# Mutating a nanobody against a Bacillales DUF3888 protein

The target was a DUF3888 domain-containing protein from Bacillales, possibly a single domain of it: MNKTMLPAIILTFLLLSFGGTPKATADTEIIPQDQFPSLLEGAFLRSLGWTILDIMEAHGDTQLFENERIEKISQNNGQYDVTLRVIGFEGAHSPPYKLIRMTIRFPGNGGNANYSVISYSHRIISDKEFEELTKNAMK

The starting binder was a 115-residue nanobody: QVQLQESGGGLVQPGGSLRLSCAASGSISDYQFMGWYRQPPGKQREWVATISYGGYTNYADSVKGRFAISRDNAKNTVYLQMNDLKPEDTAVYYCNAYLNGDHSWGQGTQVTVSS

This is the structural model for those sequences.
């Protein structure tokens, strides 16, 4: 499994720079949370399952998780920052539910890193918030 | 798809101990969590304990301090040591493997705690 252990001016310049190669720019895509994940999002999330577990455990979250969604992807100079969230729960998928959010950079900082963790947060959520967050999430 | 076979159940008096074993047909290192669940007579299946790939353990409050889950990756086996057993621990105990939202279940082994 995946145990390997892992950045415009731009519109104005593009309009005025007829012979030049544009500089790489950051792009950001916000992923709609009011519809089910695309097959591409789903496939990517499944490829990250072990990475997500490793990151969670490194931050003290050792419970089961599911209901993954990608929320945002940003690109800068060939690196992609993927912000995703999962729902953590004890054993039998019971409250209390925990919203766990992380931003993972691909490829990571440094020469051989597969990824870097840019941010990590978690909080207990209400049953109402749980219902909203899982309505259109990975099962 | 892993096949899981539990053993070690039986009849025991209150205060007694049992050790359950779960033999897997394949590598248990391929799963994010291994675990034990139980179904008491007339009740829904309930969680007992989990052990993560990294060795972190978690327990239901009702068994914490009395039960211990462990794993032996070389033998592809997961264990549940059950101490200070009580009548409410009576149930069919199921081994479980968890990967990306999918559960695989064994057939279960009966544990009965009775005077």
């Amino acid at each position: 499994m995946n145990k390997t252990m892992l950045p415009a001016i731009i519109l104005t310049f593009l309009l005025l720079s007829f012979g030049g190669t544009p500089k790489a720019t950051a792009d950001t895509e916000i992923i709609p949370q009011d519809q089910f994940p695309s097959l591409l999002e789903g496939a990517f999330l499944r490829s990250l399952g072990w990475t997500i577990l490793d990151i969670m455990e490194a931050h003290g979250d050792t419970q089961l998780f599911e209901n993954e969604r990608i929320e945002k992807i940003s690109q800068n100079n060939g690196q992609y920052d993927v912000t995703l969230r999962v729902i953590g729960f004890e054993g039998a998928h019971s409250p209390p539910y925990k919203l766990i959010r992380m931003t993972i950079r691909f490829p990571g900082n440094g020469g051989n890193a597969n990824y870097s963790v840019i941010s990590y947060s978690h909080r207990i959520i209400s049953d109402k918030e749980f219902e909203e967050l899982t309505k259109n999430a990975m099962k | 798809q892993v096949q899981l076979q539990e053993s070690g159940g039986g009849l025991v008096q209150p205060g007694g101990s049992l050790r359950l074993s779960c033999a897997a047909s394949g590598s248990i290192s391929d799963y994010q969590f291994m675990g034990w669940y139980r179904q008491p007579p007339g009740k829904q299946r309930e969680w007992v304990a989990t052990i993560s790939y990294g060795g972190y353990t978690n327990y239901a409050d009702s068994v914490k301090g009395r039960f211990a889950i462990s794993r032996d990756n070389a033998k592809n086996t997961v264990y549940l040591q059950m101490n200070d057993l009580k009548p409410e621990d009576t149930a069919v105990y199921y081994c479980n493997a968890y990967l990306n939202g999918d559960h695989s279940w064994g057939q279960g082994t009966q544990v009965t705690v009775s005077s």

The site comprised the target's helical residues Arg46, Gly49, Trp50, Leu53, Asp54 and Glu57, a strand surface including Leu64, Phe65 and Phe89, and loops around Thr62 and Gly91. The nanobody met it with all three CDR loops and some framework. Numbering runs sequentially along each chain rather than following an antibody scheme.

Every structure and binding outcome here comes from computation, not experiment. Each round mutated the incumbent, the best design so far, and was judged against it.

## Round 1: Thr50Val + Asn58Leu

Thr50Val + Asn58Leu gave a large predicted loss, and the variant could not be placed reliably on the target. In the binder's CDR2, Thr50 had rested against target Leu64, while Asn58 had hydrogen-bonded to target Thr62, including its backbone. Leucine's side chain cannot form such bonds, a plausible cause, although neither mutation was tested alone.

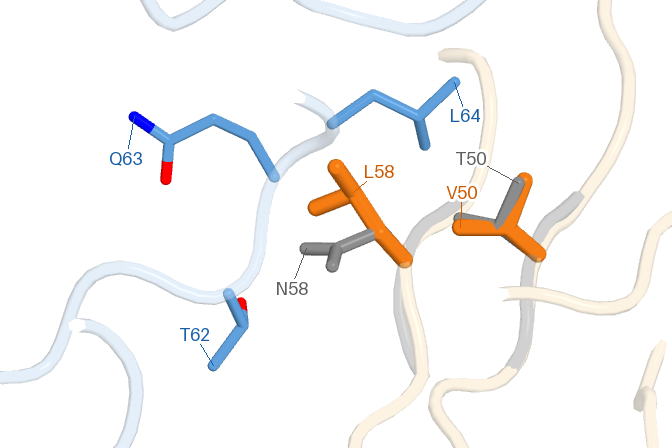
Thr50Val + Asn58Leu on the incumbent's pose near target Thr62, Gln63 and Leu64, with old side chains gray, new ones orange and target residues blue. Each close-up shows one of several predicted models, with close polar atoms joined by dashes; the text goes by what most predictions agree on, which may be fewer bonds.

## Round 2: Tyr98Trp

Tyr98Trp, in CDR3, ranked about level with the incumbent and was not kept. The tyrosine had packed against target Leu64 and hydrogen-bonded to the backbone of Phe65. Tryptophan packed against both but lacked the bond. Binder Gln32 also lost its hydrogen bond to the target's Gly49 backbone, and binder Thr50 left Leu64. The larger ring may have offset these losses.

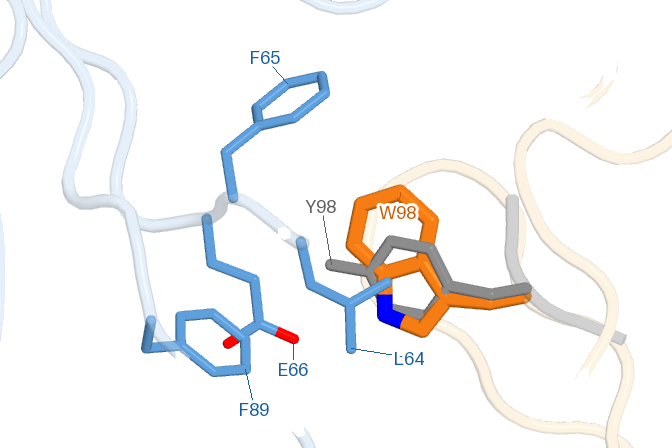
Tyr98Trp beside target Leu64, Phe65, Glu66 and Phe89.

## Round 3: Ser29Tyr + Tyr56Trp

With Ser29Tyr + Tyr56Trp, the nanobody was predicted to bind far more weakly. CDR1 position 29 only grazed target Trp50 with either side chain, and Trp56 in CDR2 lay against target Glu57 and Thr62 as the tyrosine had. These contacts do not explain the drop.

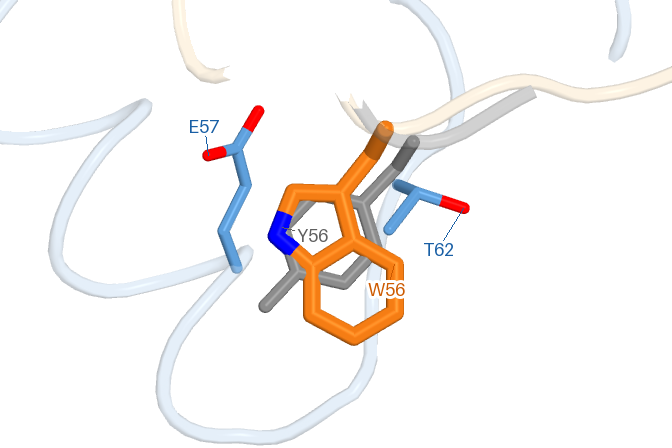
Tyr56Trp with target Glu57 and Thr62.

## Round 4: Tyr56Asp

Tyr56Asp was predicted to impair binding. Aspartate still touched target Thr62, but it replaced the ring lying against target Glu57 with a nearby negative charge. Repulsion between the carboxylates and lost packing probably both contributed.

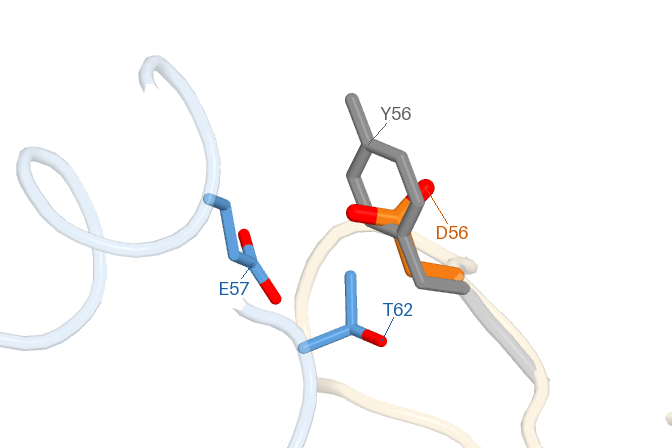
Tyr56Asp next to target Glu57 and Thr62.

## Round 5: Tyr56Asp + Tyr98Trp

Tyr56Asp + Tyr98Trp ranked worse. Binder Asp56 again sat near the like charge of target Glu57. Trp98 again packed against target Leu64 and Phe65 without the backbone bond, and binder Thr50 lost touch with Leu64. Given the single mutants, the aspartate was the likely culprit.

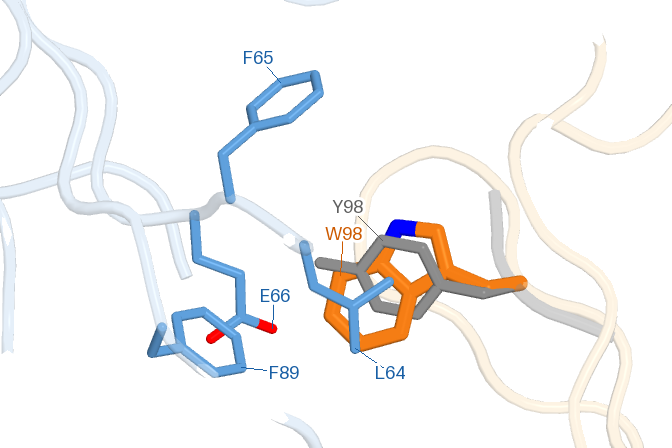
Tyr98Trp among target Leu64, Phe65, Glu66 and Phe89.

## Round 6: Tyr31Asn

Tyr31Asn was predicted to be severely damaging, leaving no trustworthy model of the complex. This CDR1 tyrosine had only brushed target Trp50, so its direct contacts offer little explanation. It may instead have supported the loop's shape.

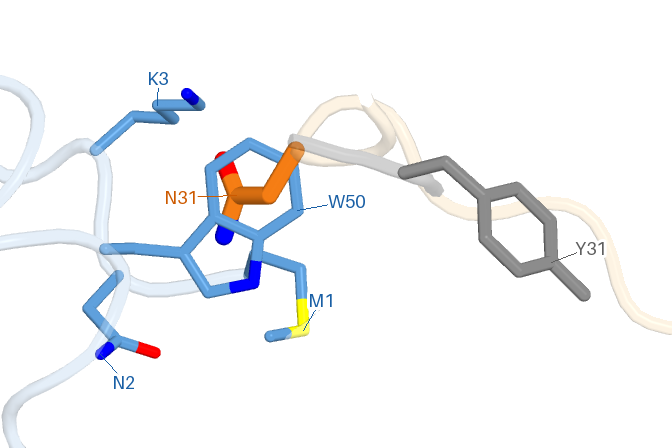
Tyr31Asn on the incumbent's pose, with target Met1, Asn2, Lys3 and Trp50.

## Round 7: Tyr31Val + Gly54Ile

Tyr31Val + Gly54Ile brought a predicted loss. Binder Val31 stayed marginal to target Trp50, while Ile54 in CDR2 packed against target Glu57, which glycine had scarcely reached. A hydrocarbon is a poor partner for a carboxylate, but removing Tyr31 could equally have been responsible.

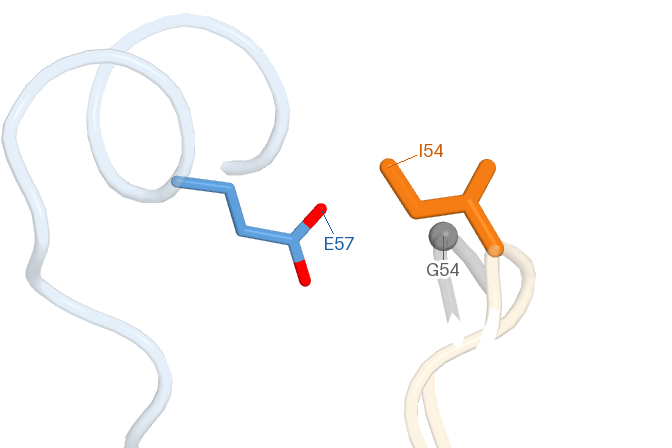
Gly54Ile beside target Glu57.

## Round 8: Ser29Gly + Ser52Tyr

Ser29Gly + Ser52Tyr ranked far worse, and its binding position was uncertain. Binder Ser29 had been peripheral, whereas Ser52 in CDR2 had hydrogen-bonded to target Glu57. Tyrosine carries its hydroxyl much farther out and may have crowded the helix, though glycine could also have loosened CDR1.

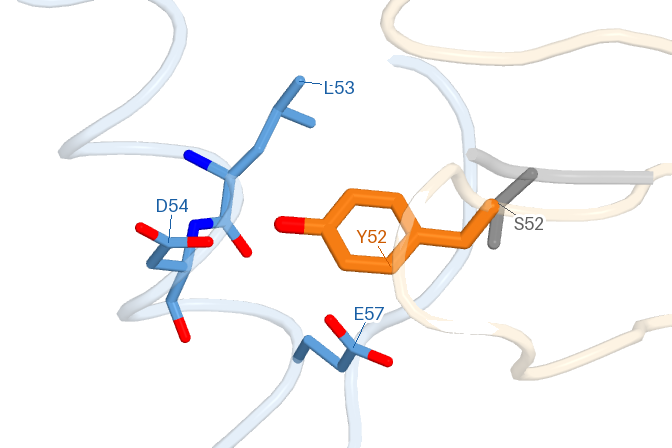
Ser52Tyr with target Leu53, Asp54 and Glu57.

## Round 9: Tyr31Phe + Gln32Phe

The CDR1 pair Tyr31Phe + Gln32Phe was predicted to bind more weakly. Gln32 had packed against target Trp50 and Leu53 and hydrogen-bonded to the Gly49 backbone. Phe32 gave up the bond but packed against all three, plus target Phe65. Phe31, like the tyrosine, hardly met Trp50. The cost could have come from either mutation.

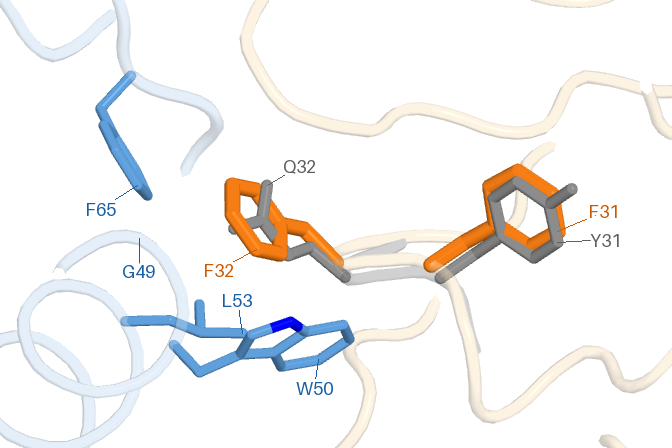
Tyr31Phe + Gln32Phe near target Gly49, Trp50, Leu53 and Phe65.

## Round 10: Tyr53Glu

Tyr53Glu produced a large predicted loss. The CDR2 tyrosine had packed against target Trp50. With glutamate, the nanobody docked differently, and the new side chain hydrogen-bonded to target Asn109 and Ser116. Exchanging an aromatic contact for a negative charge beside an acidic helix probably disfavored the original pose.

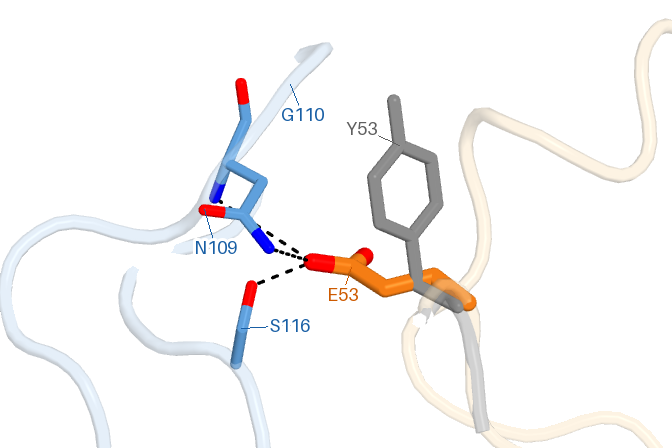
Tyr53Glu, with the old binder laid onto the new pose, near target Asn109, Gly110 and Ser116.

## Round 11: Gly54Asn

Gly54Asn was predicted to improve binding and became the incumbent. Where the binder's glycine had made almost no contact, asparagine hydrogen-bonded to target Asp54 and Glu57. Its amide can donate to carboxylates without adding negative charge, which apparently outweighed the loss of the bond between binder Gln32 and the target's Gly49 backbone.

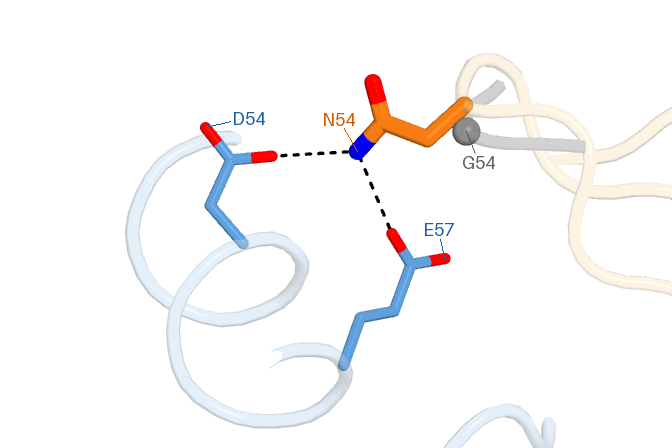
Gly54Asn with target Asp54 and Glu57.

## Round 12: Gln32Phe + Asn100Phe

Gln32Phe + Asn100Phe gave a predicted gain and was carried forward alongside Gly54Asn. Binder Phe32 kept the contacts with target Trp50 and Leu53 and added Gly49 and Phe65. In CDR3, Phe100 retained the asparagine's contact with target Arg46 and also reached Gly49. A helical glycine leaves exposed backbone that flat rings can cover, which may explain the benefit.

Elsewhere, binder Tyr98 gained packing with target Phe89, and binder His103 hydrogen-bonded to target His93. Binder Tyr53 lost the packing with target Leu53 and the bond to target Asp54 that it had in the previous incumbent. Neither phenylalanine can be credited alone, especially as Phe32 also appeared in round 9's predicted loss.

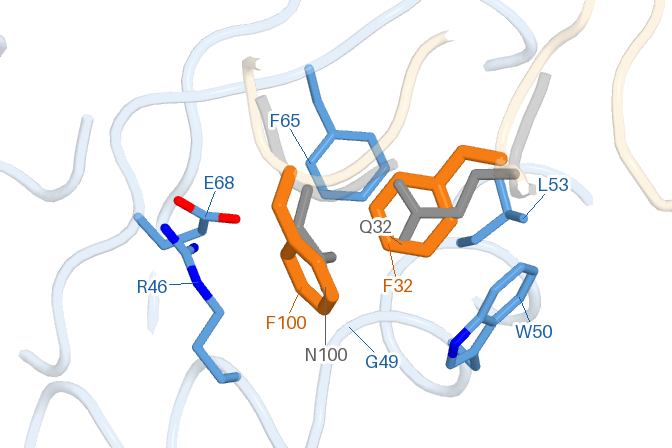
Gln32Phe + Asn100Phe with target Arg46, Gly49, Trp50, Leu53, Phe65 and Glu68.

## Round 13: Asn54Val + Tyr98Phe

Asn54Val + Tyr98Phe ranked worse than the new incumbent. Binder Val54 could not hydrogen-bond to target Asp54 and Glu57. Phe98 packed against target Leu64, Phe65 and Phe89 but lacked the tyrosine's bond to the Phe65 backbone. Binder Tyr53 recovered its contacts with target Leu53 and Asp54, seemingly too little compensation.

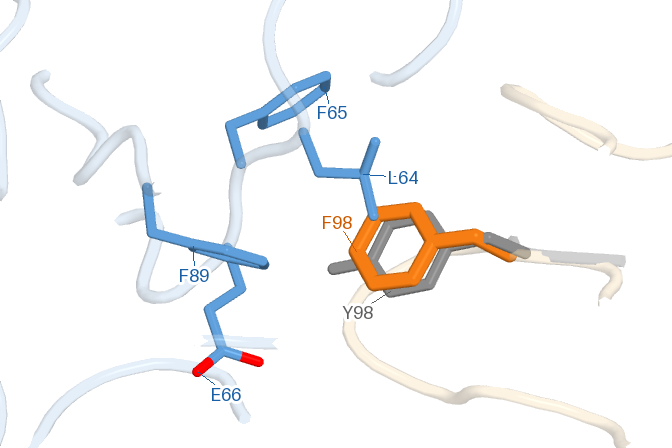
Tyr98Phe beside target Leu64, Phe65, Glu66 and Phe89.

## Round 14: Ser29Val + Tyr98His

Ser29Val + Tyr98His was predicted to impair binding severely. Binder Val29 remained at the fringe of target Trp50. His98 kept target Leu64 and hydrogen-bonded to Glu66, but lost Phe89 and the Phe65 backbone bond. Binder Phe33 also left target Thr62, and binder His103 lost its bond to target His93. A smaller, more polar ring may suit this hydrophobic patch poorly, though Val29 could share the blame.

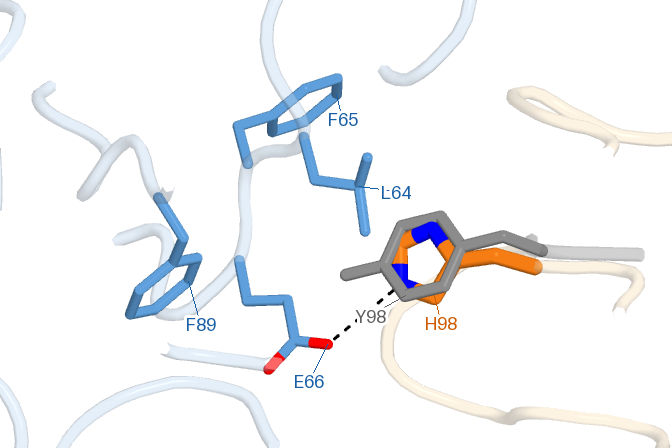
Tyr98His with target Leu64, Phe65, Glu66 and Phe89.

## Round 15: Asn54Gly

With the reversion Asn54Gly, the nanobody was predicted to bind more weakly. Its hydrogen bonds from this position to target Asp54 and Glu57 disappeared, suggesting that the asparagine still mattered with both new phenylalanines present.

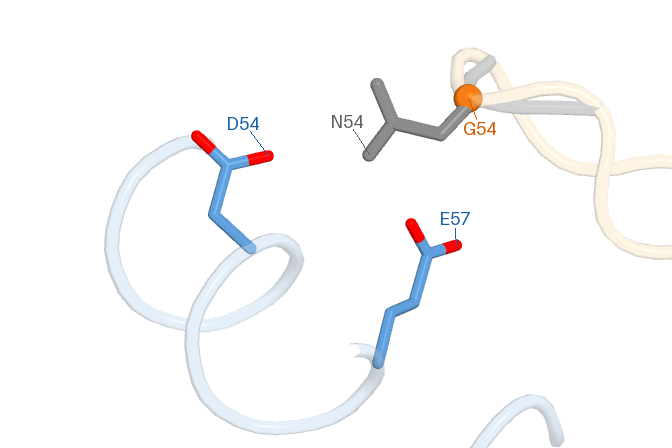
Asn54Gly near target Asp54 and Glu57.

## Round 16: Tyr31Arg

Tyr31Arg ranked far worse, with no dependable pose. As in round 6, replacing a binder residue that only skimmed target Trp50 had an effect that its contacts cannot account for.

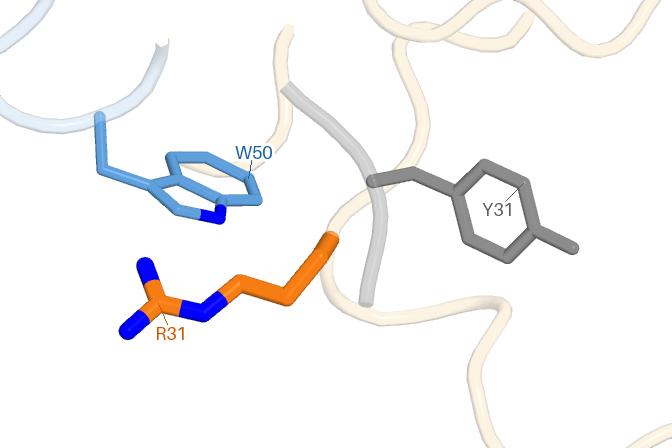
Tyr31Arg on the incumbent's pose, beside target Trp50.

## The final design

The best design came from round 12 and carried Gln32Phe + Gly54Asn + Asn100Phe. It ranked far better than the start, with a confidently predicted interface.

Its sequence was: QVQLQESGGGLVQPGGSLRLSCAASGSISDYFFMGWYRQPPGKQREWVATISYNGYTNYADSVKGRFAISRDNAKNTVYLQMNDLKPEDTAVYYCNAYLFGDHSWGQGTQVTVSS

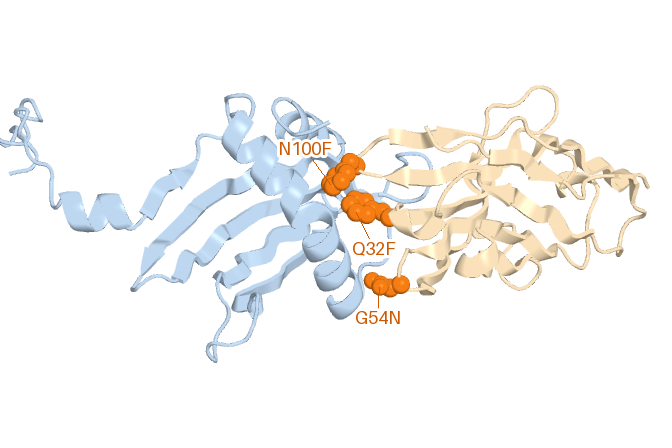
The final complex, with the target pale blue, the binder pale orange and side chains that differ from the start as orange spheres.

## What this target wants

The predictions favor aromatic cover over the target's Gly49, Trp50, Leu53 and Leu64, supplied by binder Phe32, Phe33, Tyr53 and Phe100. At binder position 98, tyrosine offered both packing and a bond to the target's Phe65 backbone, and tryptophan was predicted to be tolerated in the starting design.

Facing target Asp54 and Glu57, they favor small, neutral hydrogen-bond donors: binder Asn54, the best-supported gain, and Ser52. Binder Tyr56 and Asn58 beside target Thr62, and Thr50 against target Leu64, also look worth keeping, although positions 50, 52 and 58 were changed only in pairs.

The predictions argue against acidic side chains at binder positions 53 and 56, and against trading CDR2's hydrogen bonds for hydrophobic bulk. They also favor leaving binder Ser29 and Tyr31 alone: despite their scant contact with the target, every variant that changed either ranked worse, though Ser29 was never changed by itself.